A tryptophan, set next to a tyrosine in a helix, marked the modelled binding site on GlbO, a bacterial group 2 truncated hemoglobin. A 78-residue minibinder met this surface mainly through its first and third helices.

Target sequence: MAAPENFYEAVGGEQTFHRIVGRFYELVAKDEVLRPLYPDEDLGAAEERLRMFLVQYWGGPHTYSMQRGHPRLRMRHVPFRIGPTERDAWLRCMRIAVDEADLSDAHRAVLWDYLQMAANSLVNSPTS

Starting binder sequence: SEEAELLFEIMMLKGEAELEYMETGDERVLERALREHERLVERLMKVNKRQGRENESLERIYRALGKEMVREFRRRQQ

Computed backbone of the complex, before any changes:
């Protein structure tokens, strides 16, 4: 009945982001390029961090900022290096996860636009 | 590309406006941010049209994101 308040609610809220990020990390766990970037045996902490970030970015609860600080600053200062190979692997896994989430074509396009720009912004020139 | 640059500007605008609004509480920051967002979306839609990517639903979602941003930032002030 009521119109959704924001993009987060419009695409299905926490359940949708749980599904997308969960599927993404299932794919990461088996990806030869991405898996070595995560030193922990269990990817659960990384999964939770990415899920909370995306939930907050799209209008959901602000859990990420309450625990981690402002999301924009954290994204700009990610400490590990990634190159085009890692970006492409990341986007490949994320494309599958997003496509499986049963989003409308328009919502999928907006989310994908963001994810592409986010991944591209993380391809650092070799700054230390 | 024009599209990539516009998408980057749209994404950065939200972060910059949030930081300034949280620091100042100035409603004019929100007004400027919404105006700039709408201008960037209009430019993005023109690029999408030239590239055969124009979509009424897509345009509606991008325009709604600006209003959502303003509502979210005001909510956080309370």

All structures and binding outcomes described here came from computation, and none from experiment.

## Variant 1: positions 12 and 15

Taken together, M to E at position 12 and G to Q at position 15 were predicted to disfavor binding strongly. In the starting binder's first helix, M12 had no lasting target contact and G15 only grazed target R72. The variant could not be placed reliably on the target. Glutamine may have needed more room than glycine left, but the added charge could also have been responsible.

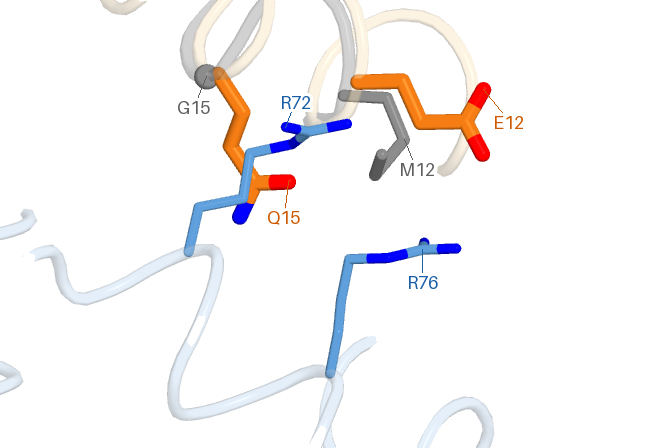
G to Q at position 15 and M to E at position 12 are overlaid on the earlier pose near target R72 and R76, with old side chains gray, new ones orange and target residues blue. Only one of the repeated predictions is pictured each time, with dashes for its possible hydrogen bonds; the text counts only contacts that most of the models share.

## Variant 2: position 19

The predicted affinity conferred by L to S at position 19 exceeded that of the starting design. Leucine had rested against target H70 and R72, whereas serine formed a hydrogen bond with R72. A small hydroxyl group probably suited these polar neighbors better than a branched hydrocarbon. The swap was carried forward.

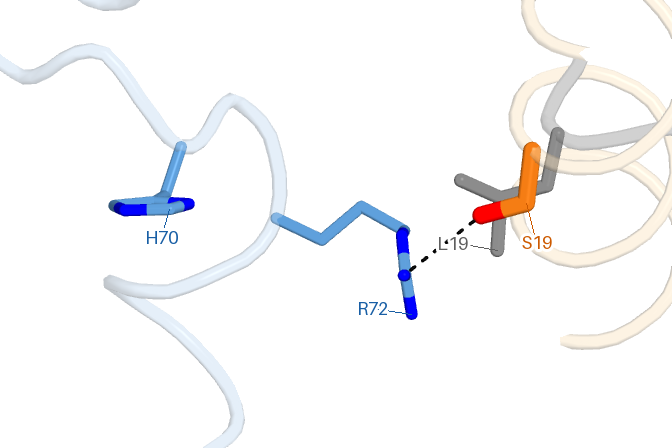
L to S at position 19 is shown with target H70 and R72.

## Variant 3: position 58

Computed affinity following L to P at position 58 turned out far lower than that of the best design so far. Leucine in the third helix had lain against target A106, and with proline no dependable binding arrangement emerged. Proline lacks the backbone NH needed for helical hydrogen bonding and may have distorted this segment.

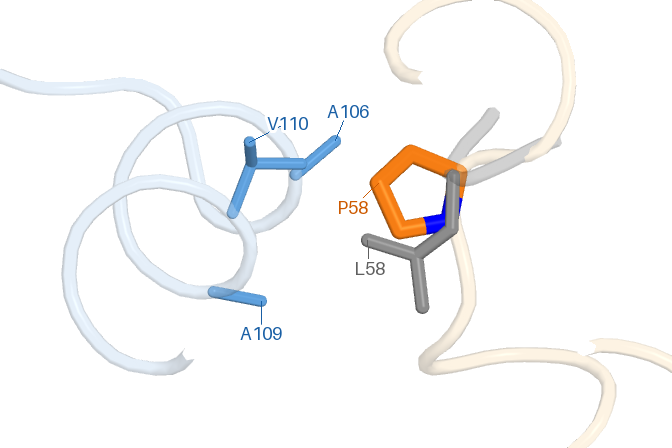
L to P at position 58 is overlaid on the earlier pose beside target A106, A109 and V110.

## Variant 4: position 18

Taken on its own, E to Q at position 18 appeared to disfavor modelled binding strongly. Binder E18 had touched target H70 at the start but had no persistent partner in the best design so far. Removing its charge nevertheless left the binder's placement uncertain, a result the contacts did not explain.

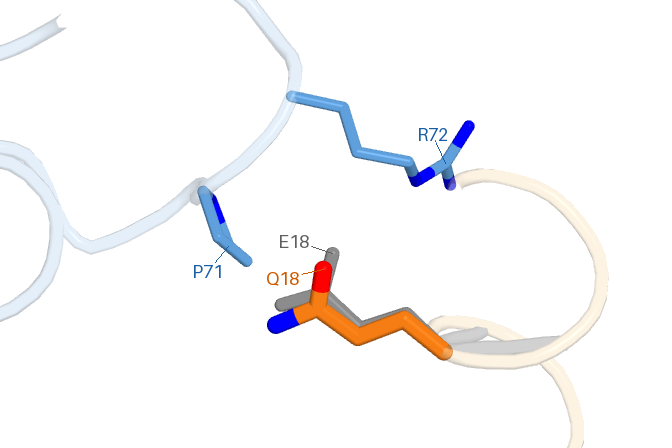
E to Q at position 18 is overlaid on the earlier pose near target P71 and R72.

## Variant 5: positions 65 and 72

The expected affinity conferred by L to F at position 65 and E to D at position 72 trailed that of the best design so far by a wide margin. Binder L65 had nestled against target F7 and W58, while E72 touched and hydrogen-bonded to target H62. The variant gave no reliable complex. The larger ring may have crowded the aromatic pair, or the shorter acid may have fallen short of the histidine.

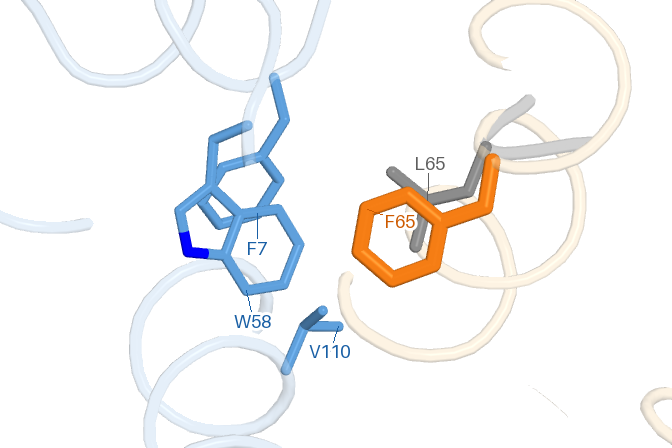
L to F at position 65 is overlaid on the earlier pose among target F7, W58 and V110.

## Variant 6: positions 7 and 19

Predicted affinity following L to A at position 7 and S to R at position 19 turned out much lower. Binder L7 had leaned on target D113 and M117, and S19 had hydrogen-bonded to target R72. Afterward, the binder had no well-defined position. Alanine offered less packing surface, and arginine may have been repelled by R72, but neither swap was tested alone.

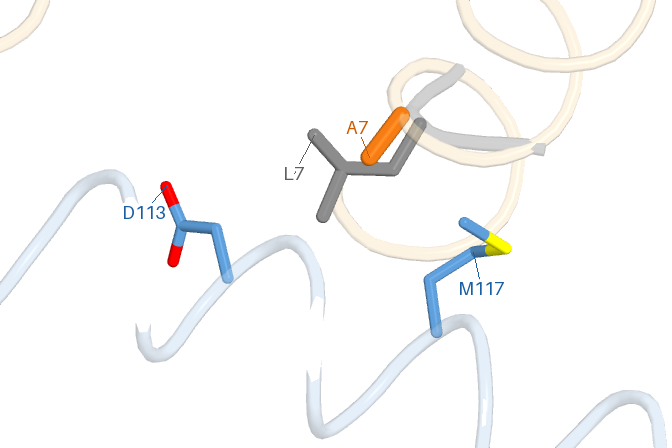
L to A at position 7 is overlaid on the earlier pose with target D113 and M117.

## Variant 7: positions 53 and 76

As a pair, R to K at position 53 and R to L at position 76 were computed to disfavor binding sharply. Binder R53, in a loop, had formed a salt bridge with target D113, and binder R76 had touched and hydrogen-bonded to target H62. No trustworthy arrangement remained. Lysine kept the charge with less reach, and leucine could make no side-chain hydrogen bond, but their effects were not separated.

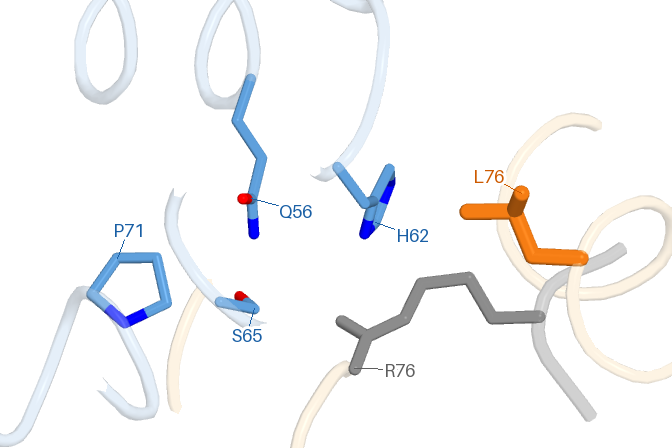
R to L at position 76 is shown with target Q56, H62, S65 and P71.

## Variant 8: position 62

The modelled affinity conferred by Y to F at position 62 fell far below that of the best design so far. The tyrosine had rested on target V110 and hydrogen-bonded to target D113, whereas the variant could not be positioned with confidence. Because the swap removed only a hydroxyl group, the bond to the aspartate was probably an important anchor.

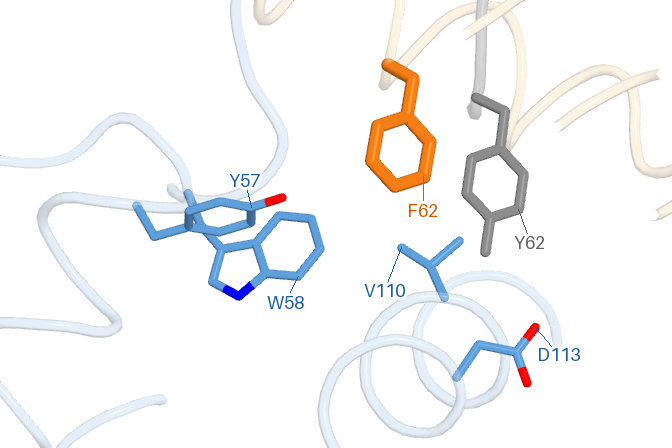
Y to F at position 62 is shown with target Y57, W58, V110 and D113.

## Variant 9: position 58

Predicted affinity following L to V at position 58 turned out much higher. Both side chains lay against target A106, so the contacts alone did not explain the gain. The shorter valine may have let the helices sit more snugly while keeping the backbone hydrogen bonding that proline lacked. V58 joined S19 in the best design so far.

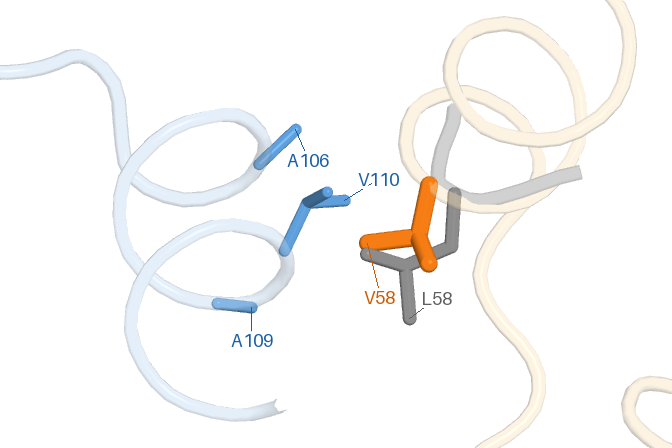
L to V at position 58 is shown with target A106, A109 and V110.

## Variant 10: position 68

Taken on its own, E to Q at position 68 appeared binding-neutral in the prediction. Like glutamate, glutamine touched target N6 and hydrogen-bonded to the backbone of target F7. Its amide, able to donate as well as accept, added a bond to the backbone of target W58. This brought no evident benefit, and E68 stayed.

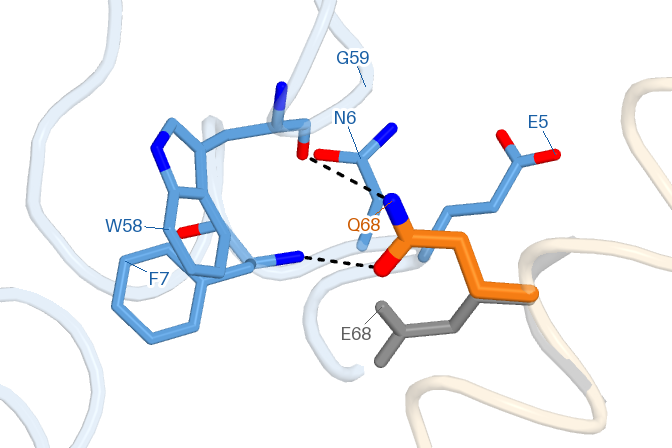
E to Q at position 68 is shown with target E5, N6, F7, W58 and G59.

## Variant 11: position 68

The computed affinity conferred by E to D at position 68 roughly equaled that of the best design so far. The shorter acid remained against target N6 but lost the hydrogen bond to the target F7 backbone, suggesting that this bond contributed little. The swap was not kept.

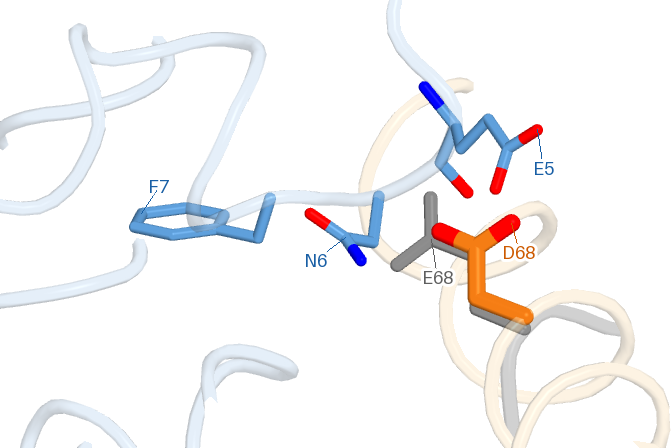
E to D at position 68 is shown with target E5, N6 and F7.

## Variant 12: positions 11 and 57

Expected affinity following M to F at position 11 and S to E at position 57 turned out higher. Binder M11 had contacted target L73 and M117. F11 left L73, spread across target Y57, W58, D113, Y114 and M117, and made a backbone hydrogen bond with Y57. Neighboring binder M12 also gained contact with target M117, and binder E57 settled against target A106, which serine had only brushed. The phenyl ring plausibly filled the aromatic patch better, although neither swap could be credited alone. Both were carried forward.

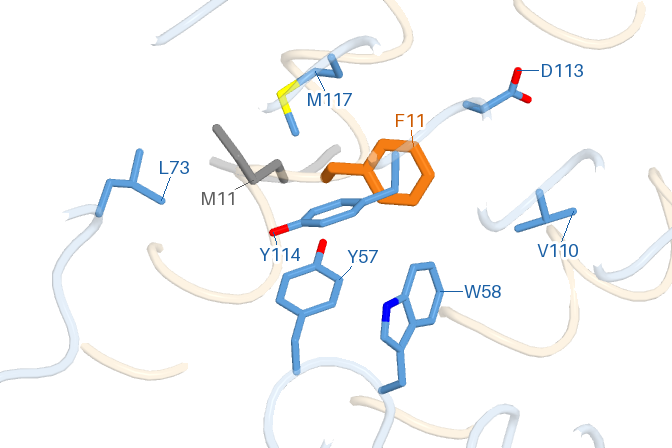
M to F at position 11 is shown with target Y57, W58, L73, V110, D113, Y114 and M117.

## Variant 13: position 76

By itself, R to H at position 76 was predicted to be about neutral for binding. Histidine still lay against target H62 but lacked arginine's hydrogen bond to it, so that bond seemed dispensable in this design. Arginine was retained.

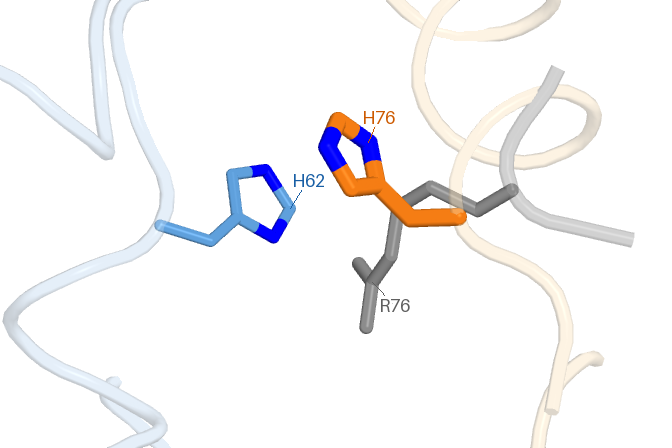
R to H at position 76 is shown with target H62.

## Variant 14: position 68

The modelled affinity conferred by E to N at position 68 approximately matched that of the best design so far. Asparagine kept contact with target N6 without bonding to the target F7 backbone. Neither glutamate's charge nor its full length seemed necessary here, and the swap was not adopted.

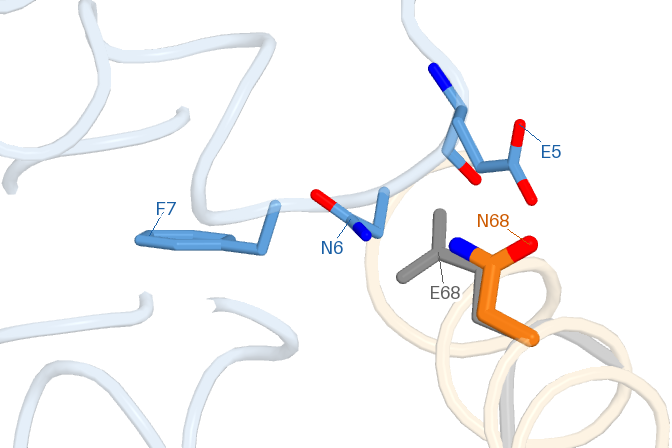
E to N at position 68 is shown with target E5, N6 and F7.

## Variant 15: position 76

Computed affinity following R to E at position 76 turned out essentially unchanged. Glutamate touched and hydrogen-bonded to target H62 as arginine had, while binder F8 lost its contact with target S121. Histidine can donate or accept a hydrogen bond, which may explain how it paired with either charge. The swap was set aside.

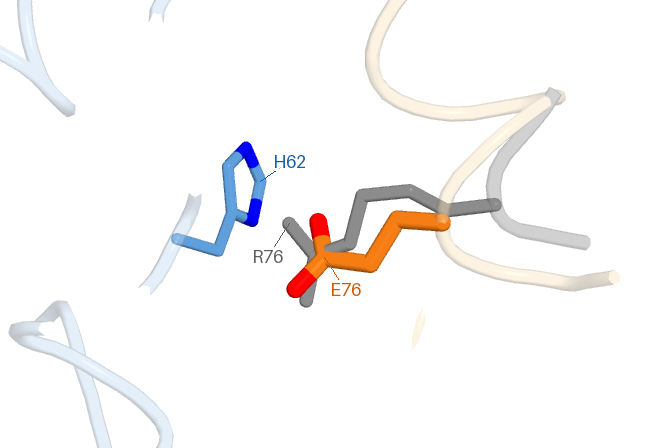
R to E at position 76 is shown with target H62.

## Variant 16: position 76

Taken alone, R to A at position 76 appeared binding-neutral in the model and was not kept. Alanine lost the hydrogen bond and scarcely reached target H62, implying that this side chain mattered little. That tolerance cast suspicion on the position 53 swap in variant 7, although leucine at 76 was never isolated and the design had since changed.

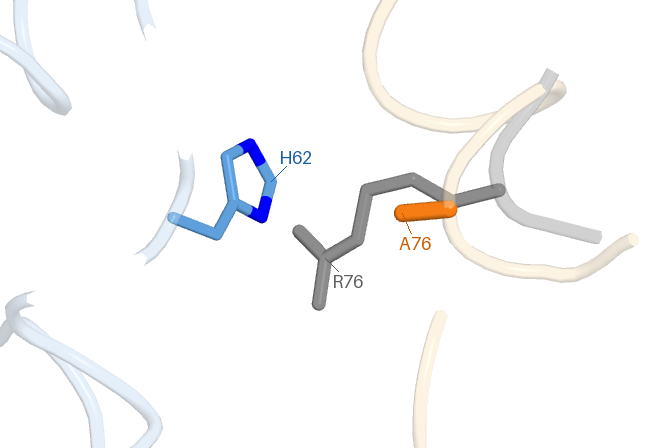
R to A at position 76 is shown with target H62.

## Variant 17: positions 57 and 61

The predicted affinity conferred by E to V at position 57 and I to E at position 61 lagged far behind that of the best design so far. Binder E57 had rested on target A106, and I61 had sat among target F7, A106, H107 and V110. No reliable complex was obtained. Burying a charge in that largely nonpolar patch was a likely cause, though the valine could have contributed.

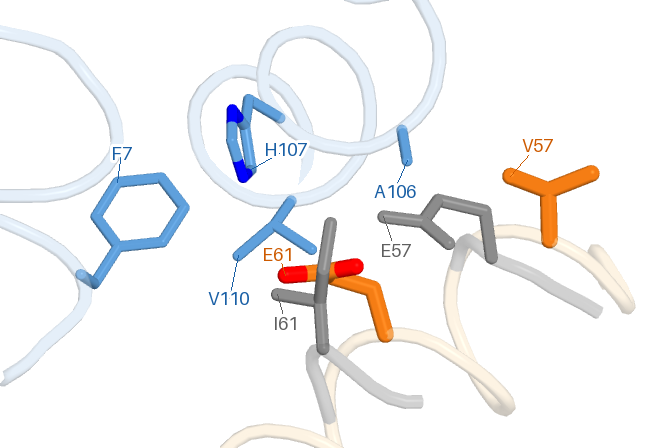
I to E at position 61 and E to V at position 57 are shown with target F7, A106, H107 and V110.

## The best design and what the predictions favored

Variant 12 was the best overall, with predicted binding far better than that of the start. It carried F11, S19, E57 and V58.

Final binder sequence: SEEAELLFEIFMLKGEAESEYMETGDERVLERALREHERLVERLMKVNKRQGRENEEVERIYRALGKEMVREFRRRQQ

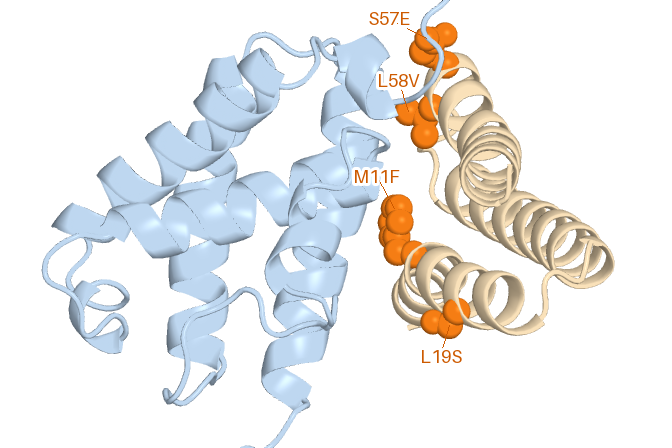
The whole final complex is shown with the target pale blue, the binder pale orange and side chains that differ from the start as orange spheres.

The predictions favored a closely fitted nonpolar face on the binder's third helix: a compact valine at 58 against target A106, isoleucine at 61 against target F7 and V110, and leucine at 65 against target F7 and W58. Position 62 called for tyrosine, with its hydroxyl bonded to target D113. On the first helix, phenylalanine at 11 covered the target's aromatic patch and was favored jointly with glutamate at 57. Serine was preferred to leucine at 19, although its bond to target R72 was not among the final contacts. Position 68 accepted each acid or amide tried, and 76 tolerated histidine, glutamate and alanine.

The clearest swaps to avoid were proline at 58, phenylalanine at 62 and, for unexplained reasons, glutamine at 18. Paired swaps also argued, less conclusively, against a charge at 61, more bulk at 15 or 65, arginine at 19, and shorter side chains at 7, 53 or 72.